The surface this antibody covers is made mostly of helix faces. Small alanines and serines line one, a proline and an arginine mark a corner, and a third mixes greasy and charged residues. Beside them run an acidic stretch near the start of the chain and a small glycine-containing loop. The target is the cell division protein FtsK from Pseudonocardiaceae, perhaps only one domain of it, and the binder is an antibody Fv. Everything reported here, structures and rankings alike, came from a computer model scoring the interface; nothing was measured.

Target, FtsK: MDDVEGSTLLADIASIFGADEDKLWSETVVSRLAELRPSVYGPWAEQESKAMAAQLAATLKPYGVRTGQVWGTDSATGKGANRRGITRDDITGAITDGD

Starting antibody, heavy then light chain: VH: QVQLQQSDAELVKPGASVKISCKASGYTFDMGLIHWVKQKPEQGLEWIGYIISFINFPKYNEKFKGKATLTADKSSSTAYMQLNSLTSEDSAVYFCKMQFPGYWGQGTTLTVSS VL: DIVMTQSQKFMSTSLGNRVSVTCKASQNVGGLVAWFQQKPGQSPKTLIYSASYRHSGVPDRFTGSGSGTDFTLTINNVQSEDLAEYFCQQEYSLPYTFGGGTKLEIK

Structure prediction before any mutation:
């Protein structure tokens, strides 16, 4: 229903990284995007974590951004995990390459 | 809370340059994108561009390439817009705005007078 | 560039009425529209983001609707402090263009 153009998508993702965050799990990215633009990204966040990661990966593929394993700590359980995610550098690299 | 404070109004002569600042304060400056907007009373609002503060990288509306130069200094949490070769057509109020949350600066009035 | 058209430049209403400000995009912009309020002598203030979501601190009487090309800002129970100019902006693709504005006057 609601599309997002690639330059806006990449800018949106860049905007939701915190200053001290160089990488994020895909589920964190999707959750923050859904807060930023609920009418566009809200449906993405209504899915299970694996589906969120798949959605993000498929959407970023045309822009040359690949998801990869990202180490993080689950705030709910305190346990470390590798999950699909992205780095800030991959996003900003895609933005600068398209210049 | 987050605030964007812009530099004071400027009165300048044609041909000069000015540099307008936009200082972010508060605990959420880490959003990273600052937009710039021009407002003339008869022509409404125009989007100038944004700056990705973390890598000091701008994106411009093509209309403003060569007129505006966007930069950022993340150590001082300040974004800048330089306007070159000023003419009366550049007289306007200029705003900075955060990408998210969508807070606006108070505006900087530029008057270019011959 | 995507053109955002606010066909009514001026609107008049009375206190307590309901008024609707419209904005039409020259192409599909999905739900990537924001609405801003600018009172005389002030900077713009974000009212609505993502077509229909209120920014923090915005009263419930402001509602946004629409998707695709046709968008509406509705002000219910108009108050005297709603005297302002209202702008839409598409955030779908660069450059992020604004509508021409609609000035709301209160009789």
């Amino acid at each position: 229903m609601d599309d997002v153009e690639g330059s806006t998508l990449l800018a949106d993702i860049a905007s939701i990284f915190g200053a001290d965050e160089d990488k994020l799990w895909s589920e964190t990215v999707v959750s923050r995007l859904a807060e930023l633009r609920p009418s566009v990204y809200g449906p993405w966040a209504e899915q299970e974590s694996k589906a969120m990661a798949a959605q993000l990966a498929a959407t970023l593929k045309p822009y040359g951004v690949r998801t990869g394993q990202v180490w993080g700590t689950d705030s709910a359980t305190g346990k470390g995990a590798n999950r699909r995610g992205i780095t800030r550098d991959d996003i900003t690299g895609a933005i600068t390459d398209g210049d | 809370q987050v605030q964007l404070q812009q530099s004071d109004a400027e009165l300048v002569k044609p041909g000069a340059s000015v540099k307008i600042s936009c200082k972010a304060s508060g605990y959420t400056f880490d959003m990273g994108l600052i937009h710039w907007v021009k407002q003339k009373p008869e022509q409404g609002l125009e989007w100038i561009g944004y700056i990705i503060s973390f890598i000091n990288f701008p994106k411009y509306n093509e209309k403003f390439k060569g007129k505006a130069t966007l930069t950022a200094d993340k150590s001082s949490s300040t974004a800048y817009m330089q306007l070159n070769s000023l003419t009366s057509e550049d007289s306007a109020v200029y705003f900075c705005k955060m990408q998210f949350p969508g807070y606006w600066g108070q505006g900087t009035t530029l008057t270019v007078s011959s | 560039d995507i053109v955002m058209t606010q066909s009514q430049k001026f609107m008049s209403t009375s206190l307590g009425n309901r008024v609707s400000v419209t904005c039409k995009a020259s192409q599909n912009v999905g739900g990537l529209v924001a609405w801003f309020q600018q009172k005389p002598g002030q900077s713009p203030k974000t009212l609505i983001y993502s077509a229909s979501y209120r920014h923090s601190g915005v009263p419930d009487r402001f509602t946004g609707s629409g998707s695709g090309t046709d968008f509406t800002l509705t002000i219910n129970n108009v108050q005297s402090e709603d005297l302002a100019e209202y702008f839409c902006q598409q955030e779908y693709s660069l450059p992020y263009t604004f509508g021409g504005g609609t000035k709301l006057e209160i009789k």

Residues were numbered straight along each chain, not by an antibody scheme. At the outset, the heavy chain lay over the target's A11–S15 helix face and the helix carrying R88, T92 and I95. The light chain sat against V4, E5 and T8, and around R37, P38 and S39. Each variant was built on the current lead, which at first was the starting antibody.

The first variant carried light Y53→H, in CDR-L2. The tyrosine had rested against the target's P38 and S39. The swap was predicted to be harmless, ranking about level, and the lead stayed put. H53 still lay on P38 but let go of S39. Histidine is also a flat aromatic ring, which may be why so little changed.

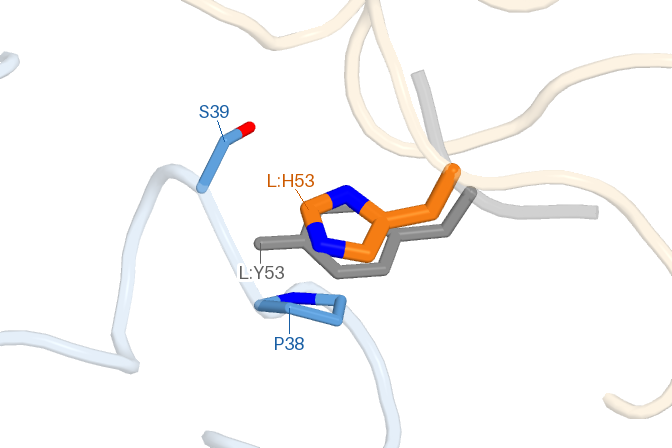
Light Y53→H, with the old side chain gray, the new one orange and the target's P38 and S39 blue. Here and below, any dashes link polar atoms that lie close in one sampled model; the text goes by what most predictions agree on, which may be fewer bonds.

Next came light Y92→H, in CDR-L3. Y92 had covered the target's V4 and E5, and its backbone hydrogen-bonded to T8. By the score this was neither superior nor inferior, so the lead was kept. The surprise was how much contact went: H92 only grazed E5 and T8, and light L32 came off V4. The contacts alone don't explain the even result.

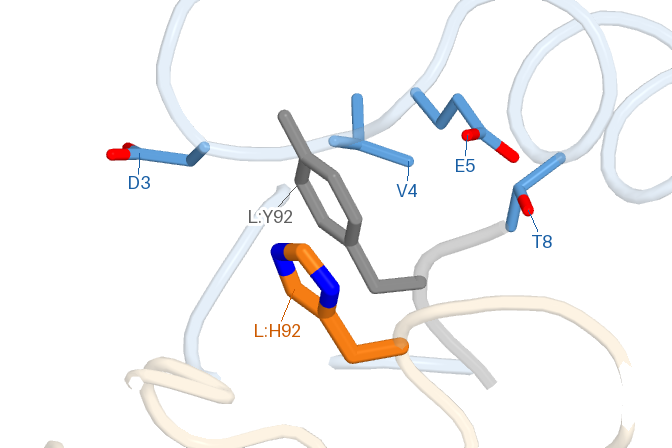
Light Y92→H beside the target's D3, V4, E5 and T8.

Back at light Y53, still a tyrosine in the lead and still on P38 and S39, the next swap was Y53→L. This variant ranked far worse and was dropped. L53 did reach P38, just as histidine had, while neighboring light S50 lost its side-chain hydrogen bond to the backbone of S39. Since histidine held its rank and leucine did not, an aromatic ring probably matters here more than greasiness.

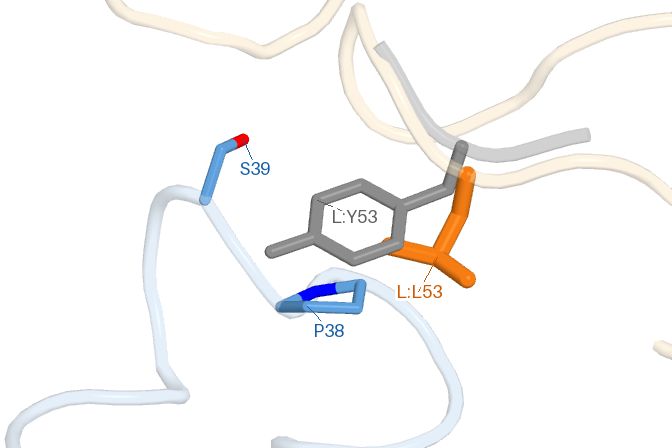
Light Y53→L against the target's P38 and S39.

Light S50→G came next, also in CDR-L2. S50 was a busy residue: it packed on the target's R37, its side chain hydrogen-bonded to S39's side chain and backbone, and its own backbone bonded to S39 as well. Predicted binding was weaker, and the lead stood. Only the bond from the residue's own backbone survived. Glycine has no side chain to make the others, which is the likely reason.

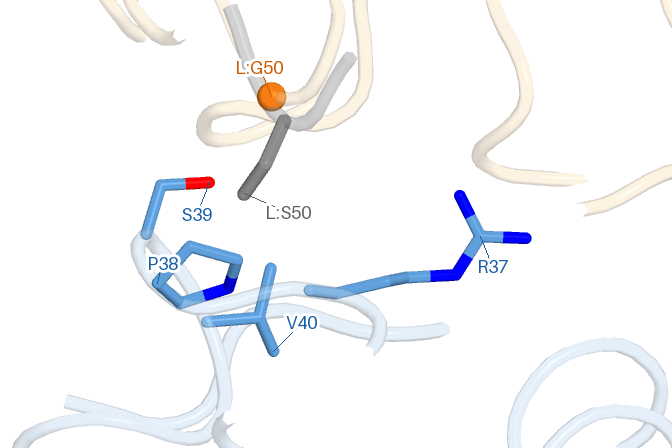
Light S50→G near the target's R37, P38, S39 and V40.

On the heavy chain, L33→E changed a CDR-H1 leucine nestled against the target's A11, A14 and S15. The swap was expected to reduce affinity, and it was not kept. E33 ended up close to the target's D12, and heavy Q99 lost its hydrogen bond to that same aspartate. Putting a negative charge beside another, in a spot that had held a greasy side chain, is the probable cause.

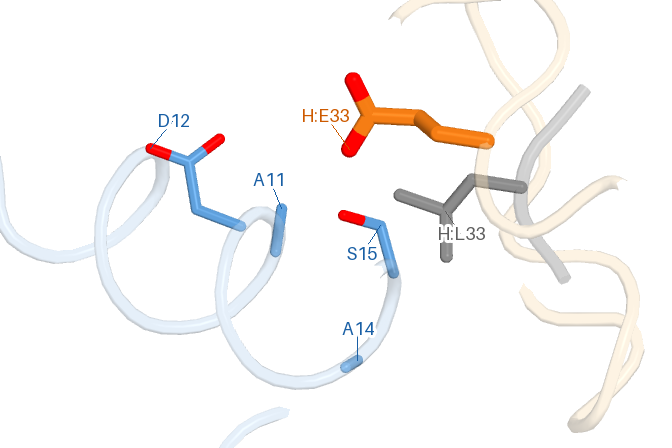
Heavy L33→E among the target's A11, D12, A14 and S15.

The next variant was heavy F100→P, in CDR-H3, where the phenylalanine had packed on the target's L36. It ranked better and became the current lead. P100 leaned on S15 instead, and light S50 picked up contact with P38, while light E91 lost its packing on R37. Proline is rigid and may steady the loop, though the contacts don't prove it.

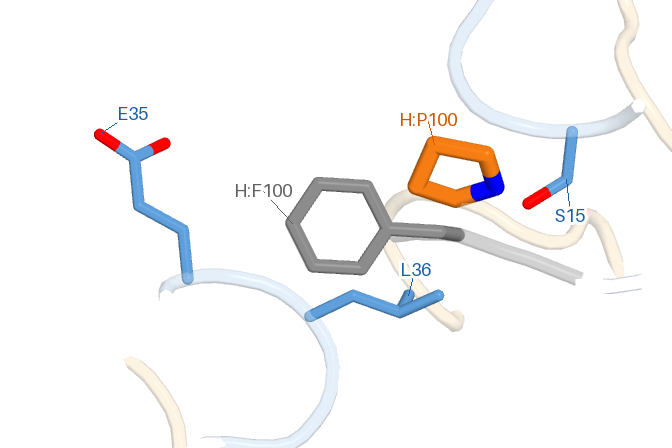
Heavy F100→P with the target's S15, E35 and L36.

One residue earlier, heavy Q99→E was tried. Q99 had been hydrogen-bonded to the target's D12. The variant was inferior by the score, so the lead with P100 remained. E99 merely brushed S15, although P100 now reached L36. Glutamine is neutral and glutamate is negative, so repulsion from D12 is a reasonable guess.

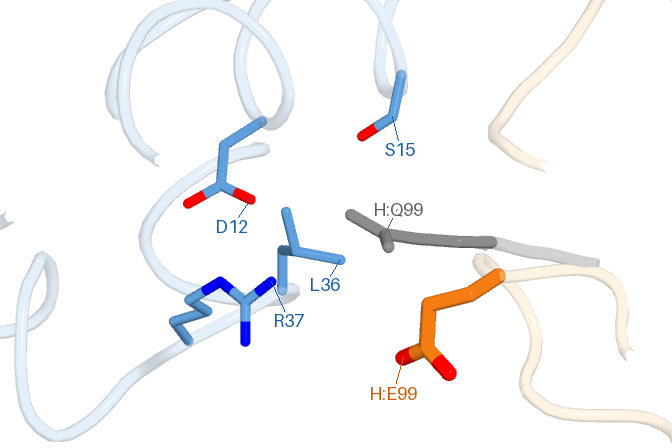
Heavy Q99→E near the target's D12, S15, L36 and R37.

Heavy K59→S followed, in CDR-H2. The starting model had shown K59 in a salt bridge with the target's D99, but in the current lead it just skimmed I95. The swap made no real difference to predicted binding, and the lead was unchanged. S59 lightly touched D99, and several neighboring contacts were traded for others. A lysine doing so little in that model probably had little to lose.

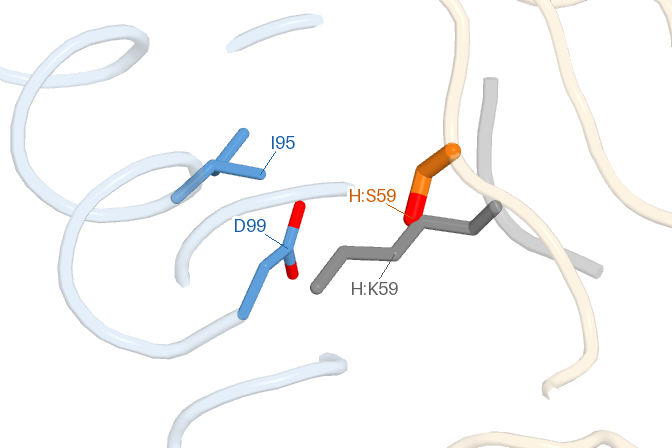
Heavy K59→S beside the target's I95 and D99.

Then two swaps arrived together: heavy D30→S in CDR-H1 and light L32→N in CDR-L1. D30 had packed on the target's A19, and L32 on V4, R37 and V40. The pair was expected to enhance affinity, and it became the new lead. The side chain of S30 hydrogen-bonded to the backbone of F17, and that of N32 to the backbone of D3. Light Y92 also gained contact with D3 and a backbone-to-backbone bond with E5. Small polar side chains may suit these stretches of exposed backbone, but the pair can't say which swap did the work.

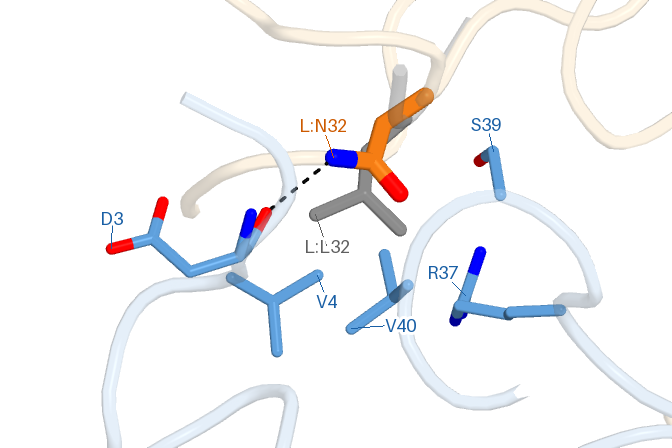
Light L32→N, one of the paired swaps, near the target's D3, V4, R37, S39 and V40.

Heavy F57→V, in CDR-H2, replaced a large ring that had lain on the target's I95, T96 and D99. Predicted binding was stronger, and this variant took over as the lead. V57 itself barely met T96. The gains lay in CDR-H1: the backbones of S30 and G32 bonded to those of A19 and S15, and M31 packed on I16. Perhaps the smaller side chain let the heavy chain settle closer there.

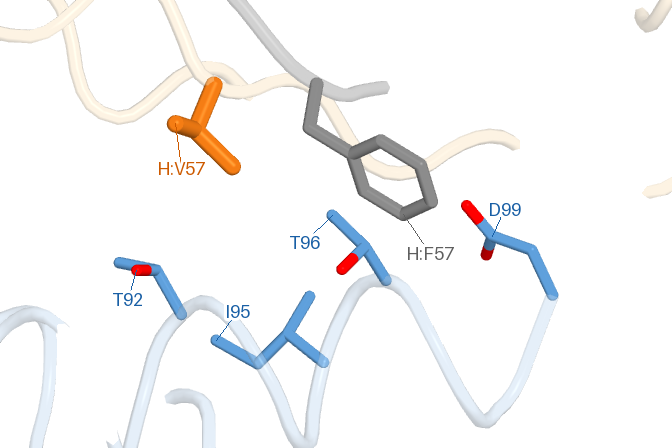
Heavy F57→V with the target's T92, I95, T96 and D99.

Another pair followed: heavy L33→G, and light L94→F in CDR-L3. L33 still covered A11, A14 and S15, while L94 packed on the target's S7 and bonded to it through its backbone. The double variant was far inferior by the score and was set aside. G33 hardly met S15, whereas F94 spread over S7, T8 and A11. Light E91 lost its salt bridge with R37. Losing leucine's greasy bulk is a plausible culprit, given what glutamate did there, but the two swaps weren't separated.

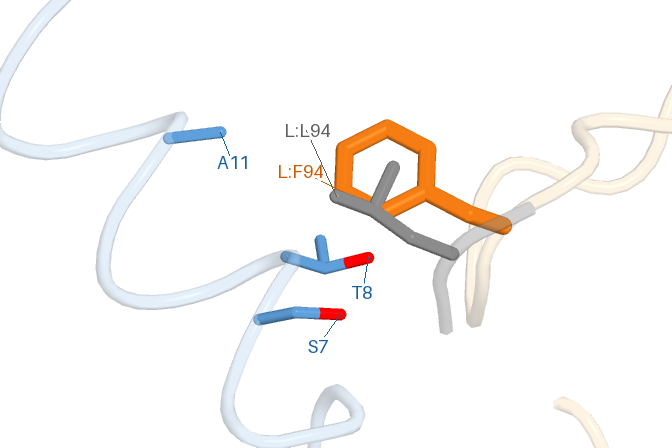
Light L94→F, one of the paired swaps, over the target's S7, T8 and A11.

Light Y53 was revisited with Y53→F. In this lead, the tyrosine touched only P38. The variant ranked about the same, and the lead held. F53 sat on P38 too. The two side chains differ by a hydroxyl, which evidently adds little in the model.

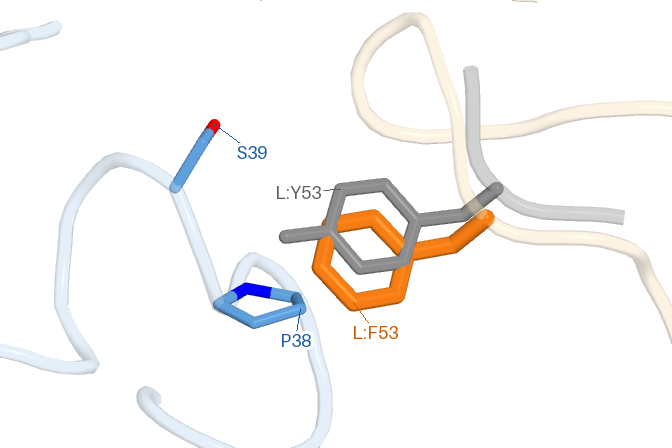
Light Y53→F against the target's P38 and S39.

Next, heavy F54→W in CDR-H2 was paired with light N32→L, which restored the original leucine. F54 had packed on the target's G18, A19 and R88, and N32 held its bond to the backbone of D3. Together they ranked worse, and the lead was kept. Yet contacts grew: W54 added F17, and L32 regained V4, R37 and V40. Losing the polar bond to D3 may have hurt, but the tryptophan could equally be to blame.

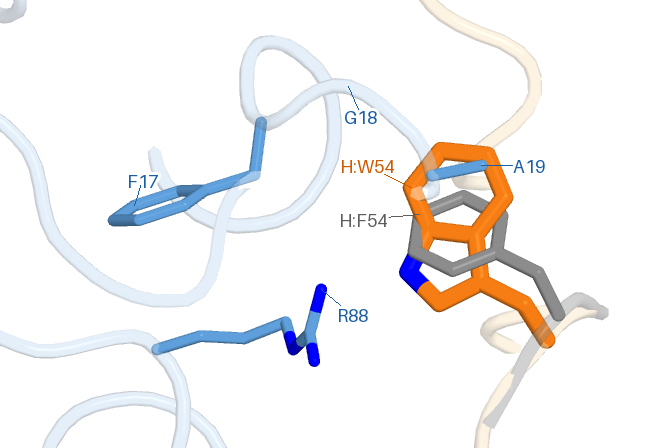
Heavy F54→W, one of the paired swaps, beside the target's F17, G18, A19 and R88.

Light S93→A, in CDR-L3, trimmed a serine packed on the target's E5. This was predicted to be harmless, with no change of lead. A93 kept the same contact, though heavy L33 came off A14. The serine's hydroxyl had made no hydrogen bond to the target, so little was lost with it.

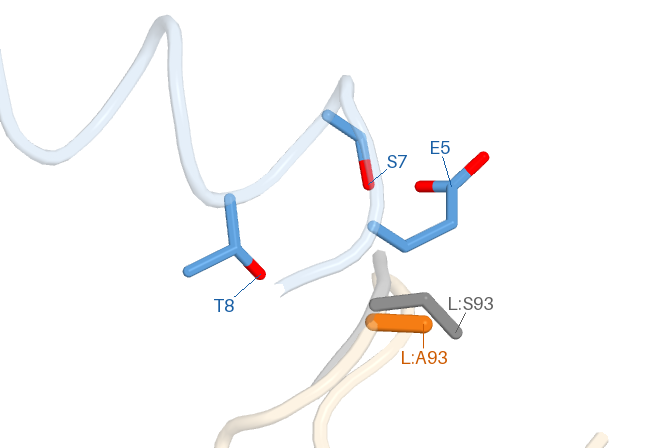
Light S93→A near the target's E5, S7 and T8.

Heavy I55→T, in CDR-H2, altered an isoleucine resting on the target's R88 and T92. The swap was predicted to be very harmful, and the lead survived. The whole pose shifted, leaving T55 just glancing off Q47, and CDR-H1 lost contacts with A19, I16 and A14. Threonine is smaller and more polar, so it probably anchors less well here, though a moved pose makes any single cause hard to pin down.

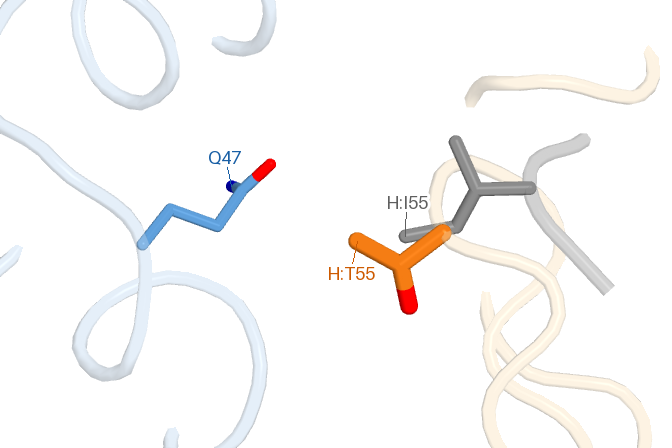
Heavy I55→T, with the old binder laid onto the new pose and the target's Q47 drawn.

The best design overall was therefore the F57→V variant, which also carries heavy D30→S, heavy F100→P and light L32→N. It ranked far better than the starting antibody, and the model was confident of its interface.

Final antibody, heavy then light chain: VH: QVQLQQSDAELVKPGASVKISCKASGYTFSMGLIHWVKQKPEQGLEWIGYIISFINVPKYNEKFKGKATLTADKSSSTAYMQLNSLTSEDSAVYFCKMQPPGYWGQGTTLTVSS VL: DIVMTQSQKFMSTSLGNRVSVTCKASQNVGGNVAWFQQKPGQSPKTLIYSASYRHSGVPDRFTGSGSGTDFTLTINNVQSEDLAEYFCQQEYSLPYTFGGGTKLEIK

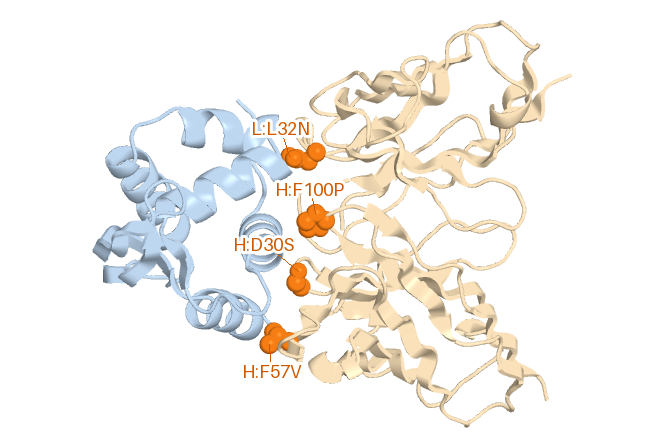
The whole final complex, target pale blue and binder pale orange, with the side chains that differ from the start as orange spheres.

So what does this target want from a binder? Against the A11–S15 helix face, the predictions favor a greasy side chain at heavy 33: glutamate ranked worse there, and glycine far worse, if only alongside another swap. Heavy 55 wants a greasy anchor over R88 and T92, and threonine was a poor stand-in. Near D12, avoid adding negative charge; heavy 99 did better as neutral glutamine. Proline suited heavy 100, and valine beat phenylalanine at heavy 57, so bulk isn't always welcome.

On the light chain, keep an aromatic ring at 53 to lie on P38, whether tyrosine, phenylalanine or histidine, and avoid leucine. Keep a serine at 50, whose side chain can bond to S39. Small polar residues at heavy 30 and light 32 look favorable for reaching the target's backbone, but both were tested only in company. Light 92 and 93 tolerated the single swaps tried. So did heavy 59, though its lysine is modelled in a salt bridge with D99 in the final design, and removing it there went untested. More contact did not always mean stronger predicted binding.